The site on this Deinococcus GCN5-related N-acetyltransferase poses a problem of mixed chemistry. Acidic and basic side chains lie among exposed hydrophobic ones, so a binder has to cover greasy surface without burying charges that have no partner.

Target sequence: MKTKTAHLGDAQALYAVYRDSPDYFQMLGTEIPTAAEVELELGLALMDRRRHVELIEHGGQVVGVLDWKEAYPEPQDVTVNLLLLTPPQRGSGLGSRVMWDLESRLPTSTARLMASVLGENPAGARFWERLGYRFAVDARPVMTWYAKPLGTNGTSGPESGAPHGSAGERPVGVSPQALPLRVS

Starting nanobody (VHH): DVQLVESGGGLVQPGGSLRLSCAASGFFLFFPTVGWFRQAPGKEREFIGAILRRGSRPFYAVSVKGRFTISRDNSKNTLYLQMNSLRPEDTAVYYCAATDIPGALEPRFMEYWGQGTLVTVSS

A model of the two together, with the target as the first chain:
Amino acid sequence: MKTKTAHLGDAQALYAVYRDSPDYFQMLGTEIPTAAEVELELGLALMDRRRHVELIEHGGQVVGVLDWKEAYPEPQDVTVNLLLLTPPQRGSGLGSRVMWDLESRLPTSTARLMASVLGENPAGARFWERLGYRFAVDARPVMTWYAKPLGTNGTSGPESGAPHGSAGERPVGVSPQALPLRVS
Amino acid sequence: DVQLVESGGGLVQPGGSLRLSCAASGFFLFFPTVGWFRQAPGKEREFIGAILRRGSRPFYAVSVKGRFTISRDNSKNTLYLQMNSLRPEDTAVYYCAATDIPGALEPRFMEYWGQGTLVTVSS
């Protein structure tokens, strides 16, 4: 397994992952985007230097996408926007390996990883919990957020934004894009 | 480059209706999450409703479901909020917002904001 940074030339490969994952878009309540729409969305994502779209490769094939954003929502956070595997790859432990690889690459200044779980999705919640994430916020009306503190002191960042007292709590928002990564 | 400008706010009696517009420039309607938020005096900015991904049906906060309707006109690059059966507690500055993160509904996750339009509902 390896990941590679996507470029605009990879839009067709990303589209194929989405086309093969209709269940994810059903959870969002939306249609699968067209190839042209995927290219536009990828172009928008690449305009933000904090946003990273990576293709997940296994056995020489693109089998998923890892979409994550550094310094978001807070400067010491990393948010996993989407970890999506094609159906044959789910339940194989691949999602866990992708997340362990991501964590190994993060700067030591990263204080918190975040991901969201769409609606009623106990398998997705179990996946994140198994990786050390804990329920953080009931972000009505759509989803729940899970958070994993990093480093030796998950509360070390309380005064990093000292004029902003609520930043130490790190409340999480709602996002339907955090889907079960290995739900069978 | 994205700029958002709300319009259509004003004074209205309880039970009345208003239609807000969010005129956008650039790639606004290509963003996965576009929606409406409001901030009443002395309160935090709150979610009203959004389109969670391009092409999806709008999703609404419980407090406005059934009374408010979001629609869009791609030819005018404009997002609308139709507000019916208005109540005094709907008095707020209304904002449109967008982010490239699908389904991010909390205000802190929004990356582009308009300047807001004031809606006053008073008897």

All structures here are modeled, and the effects on binding are estimates that no experiment has tested. Numbering runs sequentially along each chain, and residues belong to the binder unless marked as the target's. Each round modifies the reference, meaning the best design so far.

## Round 1: CDR2 arginines

In p.Arg54Phe + p.Arg57Lys, the first arginine starts out salt-bridged to target Glu37, while the second has no steady partner. Predicted binding is about the same, and the reference stays. The pose shifts and Phe54 rests on target Glu41, so packing may offset the lost ion pair.

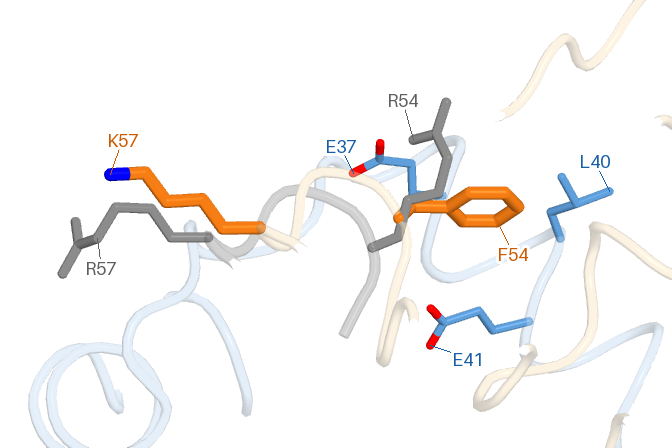
Close-up of p.Arg54Phe + p.Arg57Lys, old side chains gray and new ones orange, with target Glu37 and Glu41 in blue. The close-ups each come from a single predicted structure, whose polar contacts are dashed; the text goes by what most predictions agree on, which may be fewer bonds.

## Round 2: Positions 52 and 109

Next, p.Leu52Ile + p.Phe109Gln changes an unengaged CDR2 leucine and a CDR3 ring lying against target Tyr72, Pro73 and Trp145. The pair is superior by the score and is carried forward. In a shifted pose, Ile52 reaches target Val142, a hydrophobic contact that may help. Gln109 retains the backbone hydrogen bond to target Tyr72 and contact with Trp145, so the ring seems dispensable.

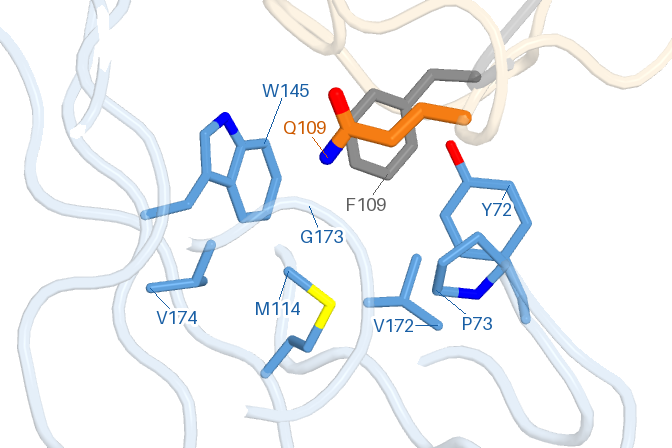
The p.Phe109Gln replacement beside target Tyr72, Pro73 and Trp145.

## Round 3: Positions 30 and 100

Before p.Phe30Glu + p.Asp100Ser, Phe30 in CDR1 grazes target Leu44, and Asp100 in CDR3 salt-bridges target Arg51 and Lys69. Predicted binding is far weaker. No reliable pose emerges, but losing both bridges or placing a carboxylate near leucine could be responsible.

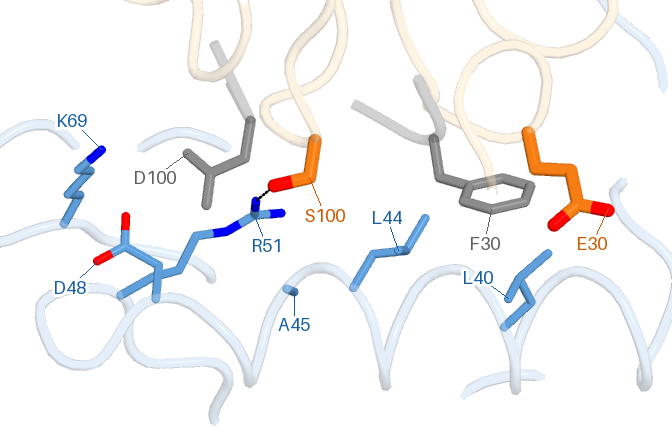
Target Leu44, Arg51 and Lys69 with p.Phe30Glu + p.Asp100Ser.

## Round 4: CDR2 and position 104

The set p.Arg53Asn + p.Gly55Ala + p.Ser56Asp + p.Ala104Asp replaces an arginine paired with target Glu41 and three small residues making glancing contacts. It is predicted to bind much worse and cannot be placed confidently. Removing a cation and adding acids plausibly suits the target's acidic helix poorly.

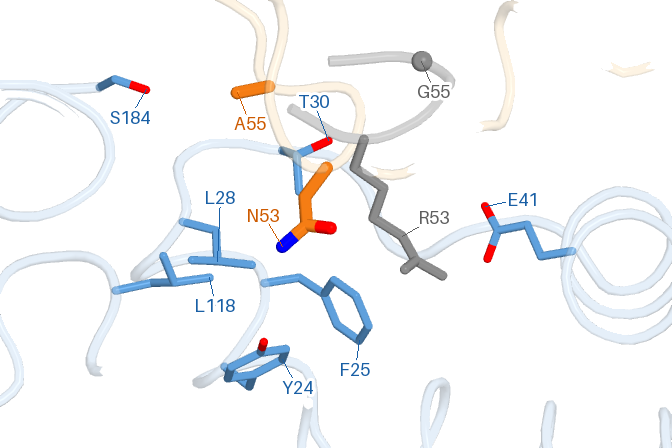
Target Thr30 and Glu41 with p.Arg53Asn + p.Gly55Ala.

## Round 5: Positions 28 and 99

Here p.Phe28Thr + p.Thr99Ser alters a CDR1 ring resting on target Met47 and a CDR3 threonine hydrogen-bonded to target Tyr72. The result is inferior by the score. Thr28 finds no steady partner and Ser99 only brushes the tyrosine, which probably explains the drop.

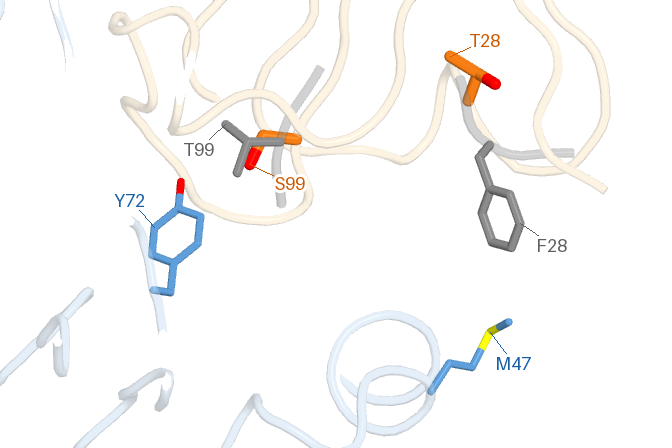
The p.Phe28Thr + p.Thr99Ser replacements near target Met47 and Tyr72.

## Round 6: Across CDR2 and CDR3

With p.Arg53Met + p.Arg54Glu + p.Ile101Gln + p.Gln109Ala, the outgoing arginines face target Glu41 and Glu37, Ile101 sits among target Arg51, Lys69, Tyr72 and Asn81, and Gln109 meets target Trp145. Predicted binding is much weaker, with no trustworthy pose. Charge repulsion and lost packing are both candidate causes.

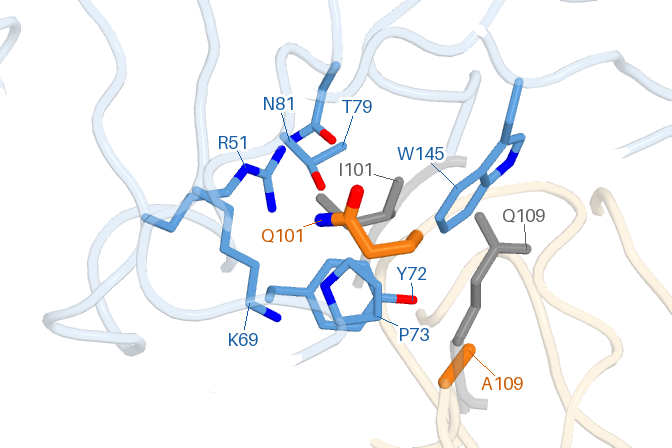
Target Lys69, Tyr72 and Trp145 around p.Ile101Gln + p.Gln109Ala.

## Round 7: CDR3 glutamates

In p.Glu106His + p.Glu111Leu, one outgoing glutamate contacts target Val137, and the other bridges target Arg50 and Lys69. This variant is far inferior by the score. Its placement is uncertain, though leaving those cations without Glu111 is a likely cost.

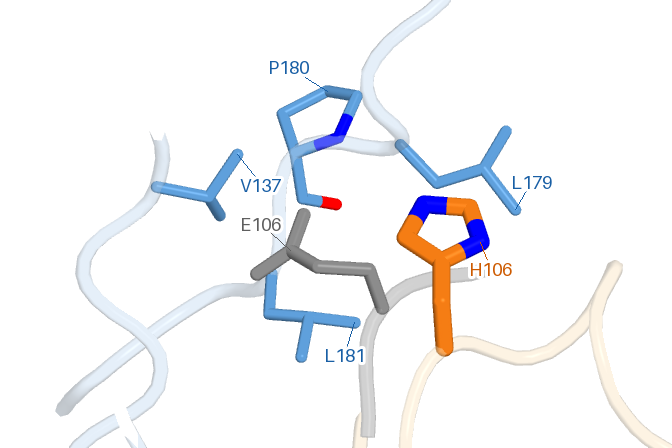
The p.Glu106His replacement near target Val137.

## Round 8: Positions 30 and 52

The pair p.Phe30Val + p.Ile52Gln changes a ring skimming target Leu44 and an isoleucine against target Val142. It is predicted to bind far worse. Without a dependable pose, reduced hydrophobic coverage is only a guess at the cause.

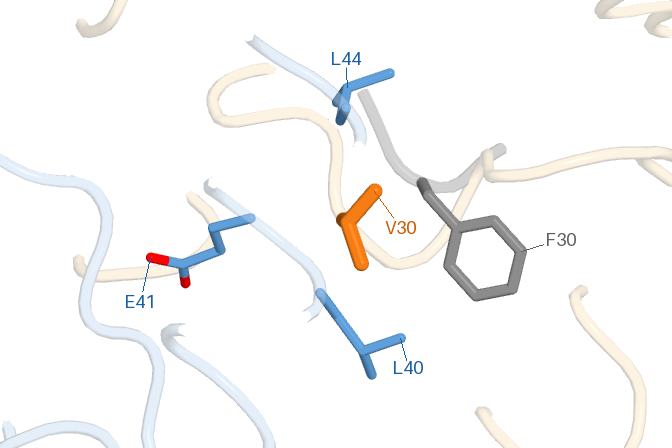
Target Leu40 and Leu44 beside p.Phe30Val.

## Round 9: Proline positions

Before p.Arg53Pro + p.Pro102Ile, Arg53 bridges target Glu41 and Pro102 lightly touches target Met143 and Trp145. Predicted binding is stronger, and both replacements enter the reference. Pro53 lies against target Leu28 and Thr30, while Arg54 takes over the bridge. Ile102 gains a backbone hydrogen bond to target Asn81, possibly because removing proline supplies an amide NH.

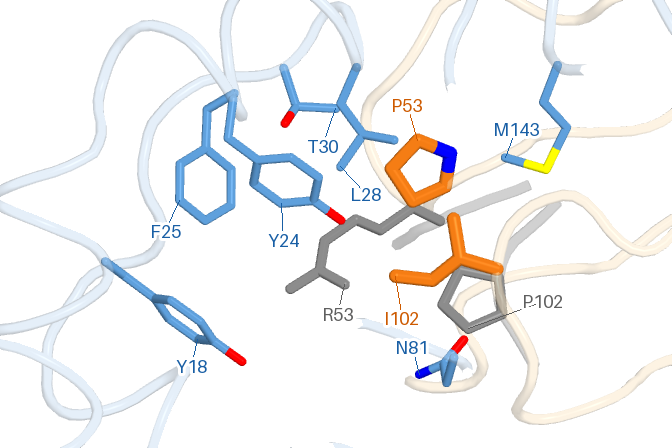
Target Leu28, Thr30 and Asn81 with p.Arg53Pro + p.Pro102Ile.

## Round 10: All three loops

The set p.Phe30Leu + p.Gly55Tyr + p.Ser56Leu + p.Arg108Thr replaces a ring now seated on target Leu40 and Leu44, plus three marginal contacts. By the score, it is greatly inferior. Tyr55 and Leu56 find packing partners, but Leu30 and Pro53 lose theirs as the pose shifts. Added CDR2 bulk may be displacing the binder.

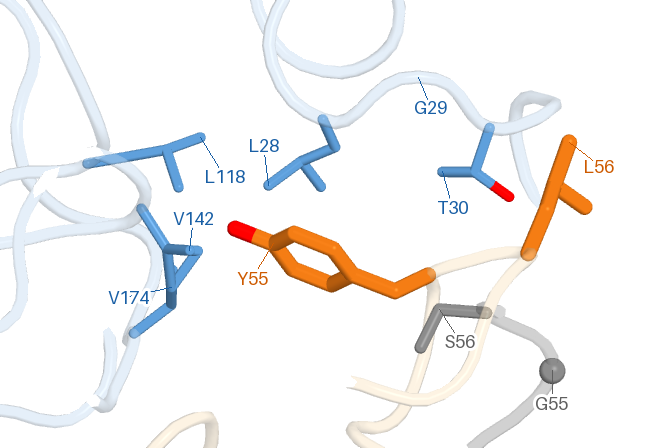
Target Leu28, Gly29 and Val142 near p.Gly55Tyr + p.Ser56Leu, with the old binder overlaid on the new pose.

## Round 11: Positions 59 and 111

Now p.Phe59Trp + p.Glu111Leu exchanges a CDR2 ring on target Val142 and the glutamate bridging target Arg50 and Lys69. The design is predicted to bind much worse. Trp59 additionally reaches target Met143, but the pose moves and Leu111 cannot form salt bridges, again suggesting that this position needs an acid.

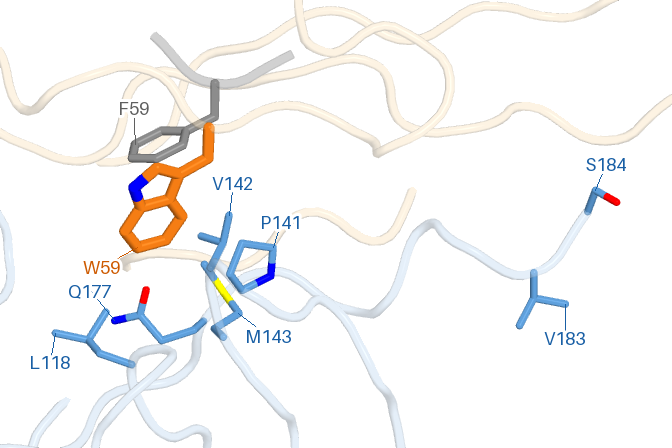
The p.Phe59Trp replacement beside target Val142 and Met143.

## Round 12: CDR1 and CDR3

Going into p.Phe28Thr + p.Pro32Tyr + p.Thr99Ser + p.Leu105Val, neither CDR1 residue has a steady contact, Thr99 hydrogen-bonds to target Tyr72, and Leu105 touches target Leu181 and Val183. The combination is predicted to bind better and becomes the reference.

In the shifted pose, Val105 meets target Val142 and the unchanged Phe31 settles onto target Glu37, Leu40 and Glu41. Tyr32 has no steady contact, so any contribution is presumably indirect. Unlike in round 5, Phe28 has no packing to lose and Ser99 keeps the hydrogen bond, which may explain why the same pair is now tolerated.

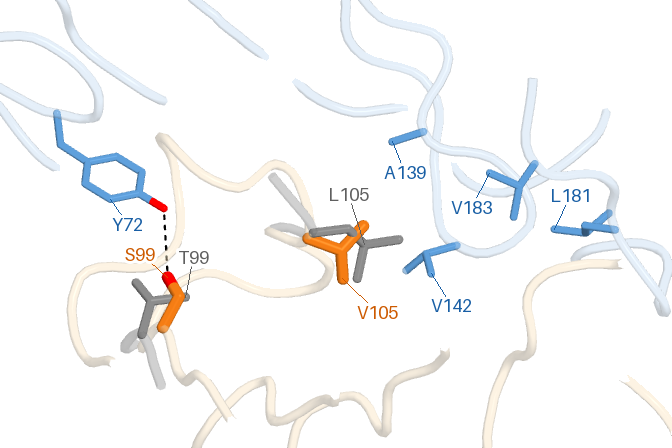
Target Tyr72 and Val142 with p.Thr99Ser + p.Leu105Val.

## Round 13: Positions 54 and 59

In p.Arg54Trp + p.Phe59Asp, the old arginine engages target Pro33 and Glu41, and the old ring covers target Pro141, Val142 and Leu179. Predicted binding is essentially unchanged, so the reference stands. Trp54 spreads onto target Phe25, Leu28 and Thr30, perhaps balancing the lost salt bridge and Asp59's smaller footprint.

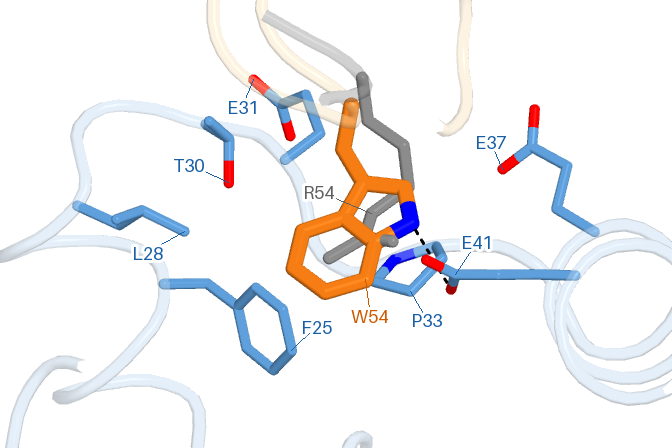
The p.Arg54Trp replacement among target Phe25, Leu28 and Glu41.

## Round 14: Positions 54 and 109

The pair p.Arg54Phe + p.Gln109Phe replaces that same arginine and the glutamine against target Pro73 and Trp145. Predicted binding is weaker. Phe109 merely reproduces the glutamine's contacts, while Phe54 cannot pair with target Glu41 and Arg108 loses its bridge to target Glu74. Those electrostatic losses apparently go uncompensated.

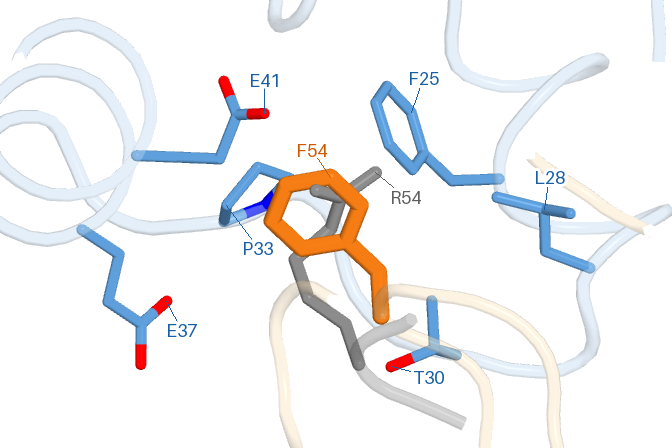
Target Pro33 and Glu41 beside p.Arg54Phe.

## Round 15: Position 57 and CDR3

Before p.Arg57Lys + p.Ile101Thr + p.Ile102Pro + p.Gln109Phe, Arg57 contacts target Leu179, the isoleucines cover target Lys69, Tyr72, Asn81 and Met143, and Gln109 meets target Trp145. The variant is far inferior by the score. Thr101 hydrogen-bonds to target Lys69 but packs less, Pro102 lacks the backbone bond to target Asn81, and Lys57 disengages. A loosened CDR3 seems the likeliest cause.

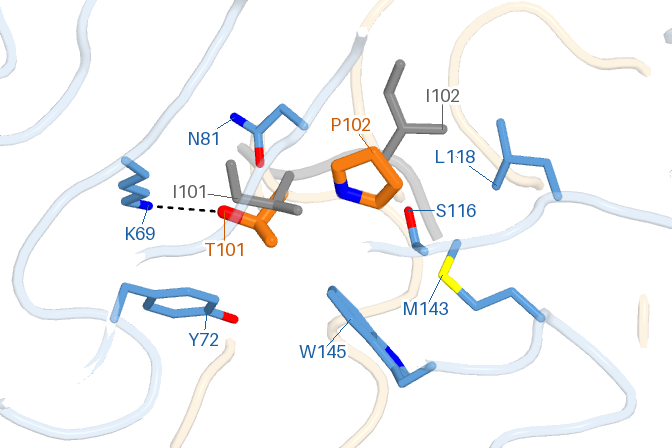
Target Lys69, Tyr72 and Asn81 around p.Ile101Thr + p.Ile102Pro.

## Round 16: Three charges and position 102

The set p.Arg54Glu + p.Ile102Gln + p.Glu106Leu + p.Glu111Asp alters the respective partners of target Glu41, Asn81, Val137 and the Arg50/Lys69 pair. Predicted binding is far weaker. Asp111 keeps both salt bridges and Gln102 its backbone bond, but Glu54 now faces target Glu41. Repulsion and thinner packing probably both contribute.

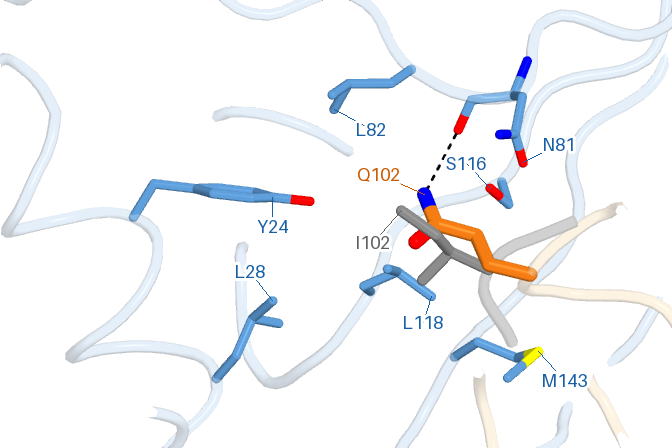
The p.Ile102Gln replacement near target Asn81 and Met143.

## Round 17: Positions 103 and 106

In p.Gly103Glu + p.Glu106Lys, the glycine initially skims target Val142, Met143 and Trp145, and the glutamate rests on target Val137. The design is predicted to bind much worse. Glu103 hydrogen-bonds to target Ser116, yet the pose shifts and Val105 and Lys106 lose contact. Crowding at 103 or charge reversal at 106 could be responsible.

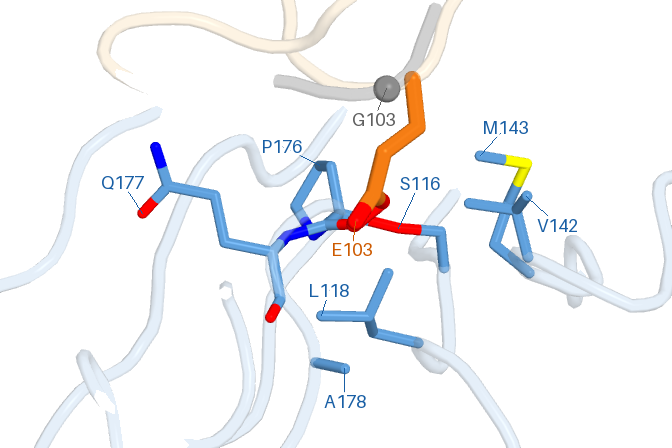
Target Ser116 and Met143 beside p.Gly103Glu.

## What the predictions favor

The best design comes from round 12 and is far superior to the start by the score. It carries p.Phe28Thr + p.Pro32Tyr + p.Leu52Ile + p.Arg53Pro + p.Thr99Ser + p.Pro102Ile + p.Leu105Val + p.Phe109Gln.

Final sequence: DVQLVESGGGLVQPGGSLRLSCAASGFTLFFYTVGWFRQAPGKEREFIGAIIPRGSRPFYAVSVKGRFTISRDNSKNTLYLQMNSLRPEDTAVYYCAASDIIGAVEPRQMEYWGQGTLVTVSS

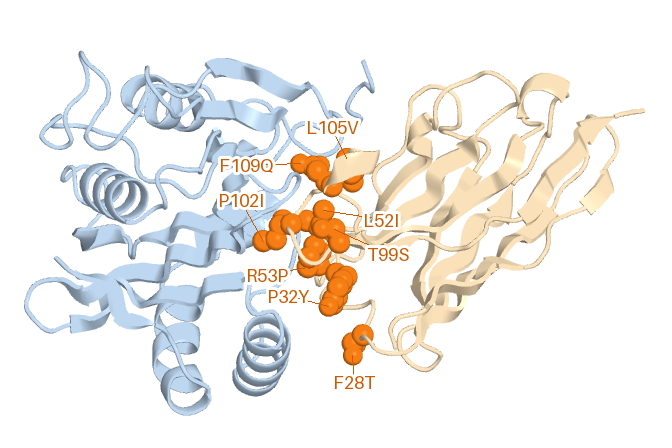
The final complex, with the target pale blue, the binder pale orange and side chains differing from the start as orange spheres.

Replacements always come in groups here, so individual preferences are inferences. In CDR3, the predictions favor acids at 100 and 111 facing target Arg50, Arg51 and Lys69, and hydrophobic residues at 101 and 102, the latter with a backbone free to bond to target Asn81. A small hydroxyl residue at 99 and the backbone at 109 hold target Tyr72.

Around that core, the models favor nonpolar coverage: Phe31 on the target helix bearing Leu40, Ile52 against target Leu28, and Phe59 and Val105 on target Val142. Position 54 suits arginine paired with target Glu41, although a broadly packing aromatic may substitute. The changes to avoid are acids at 54 or 56, loss of the CDR3 carboxylates, and added bulk at Gly55 or Gly103, where new contacts come with losses elsewhere.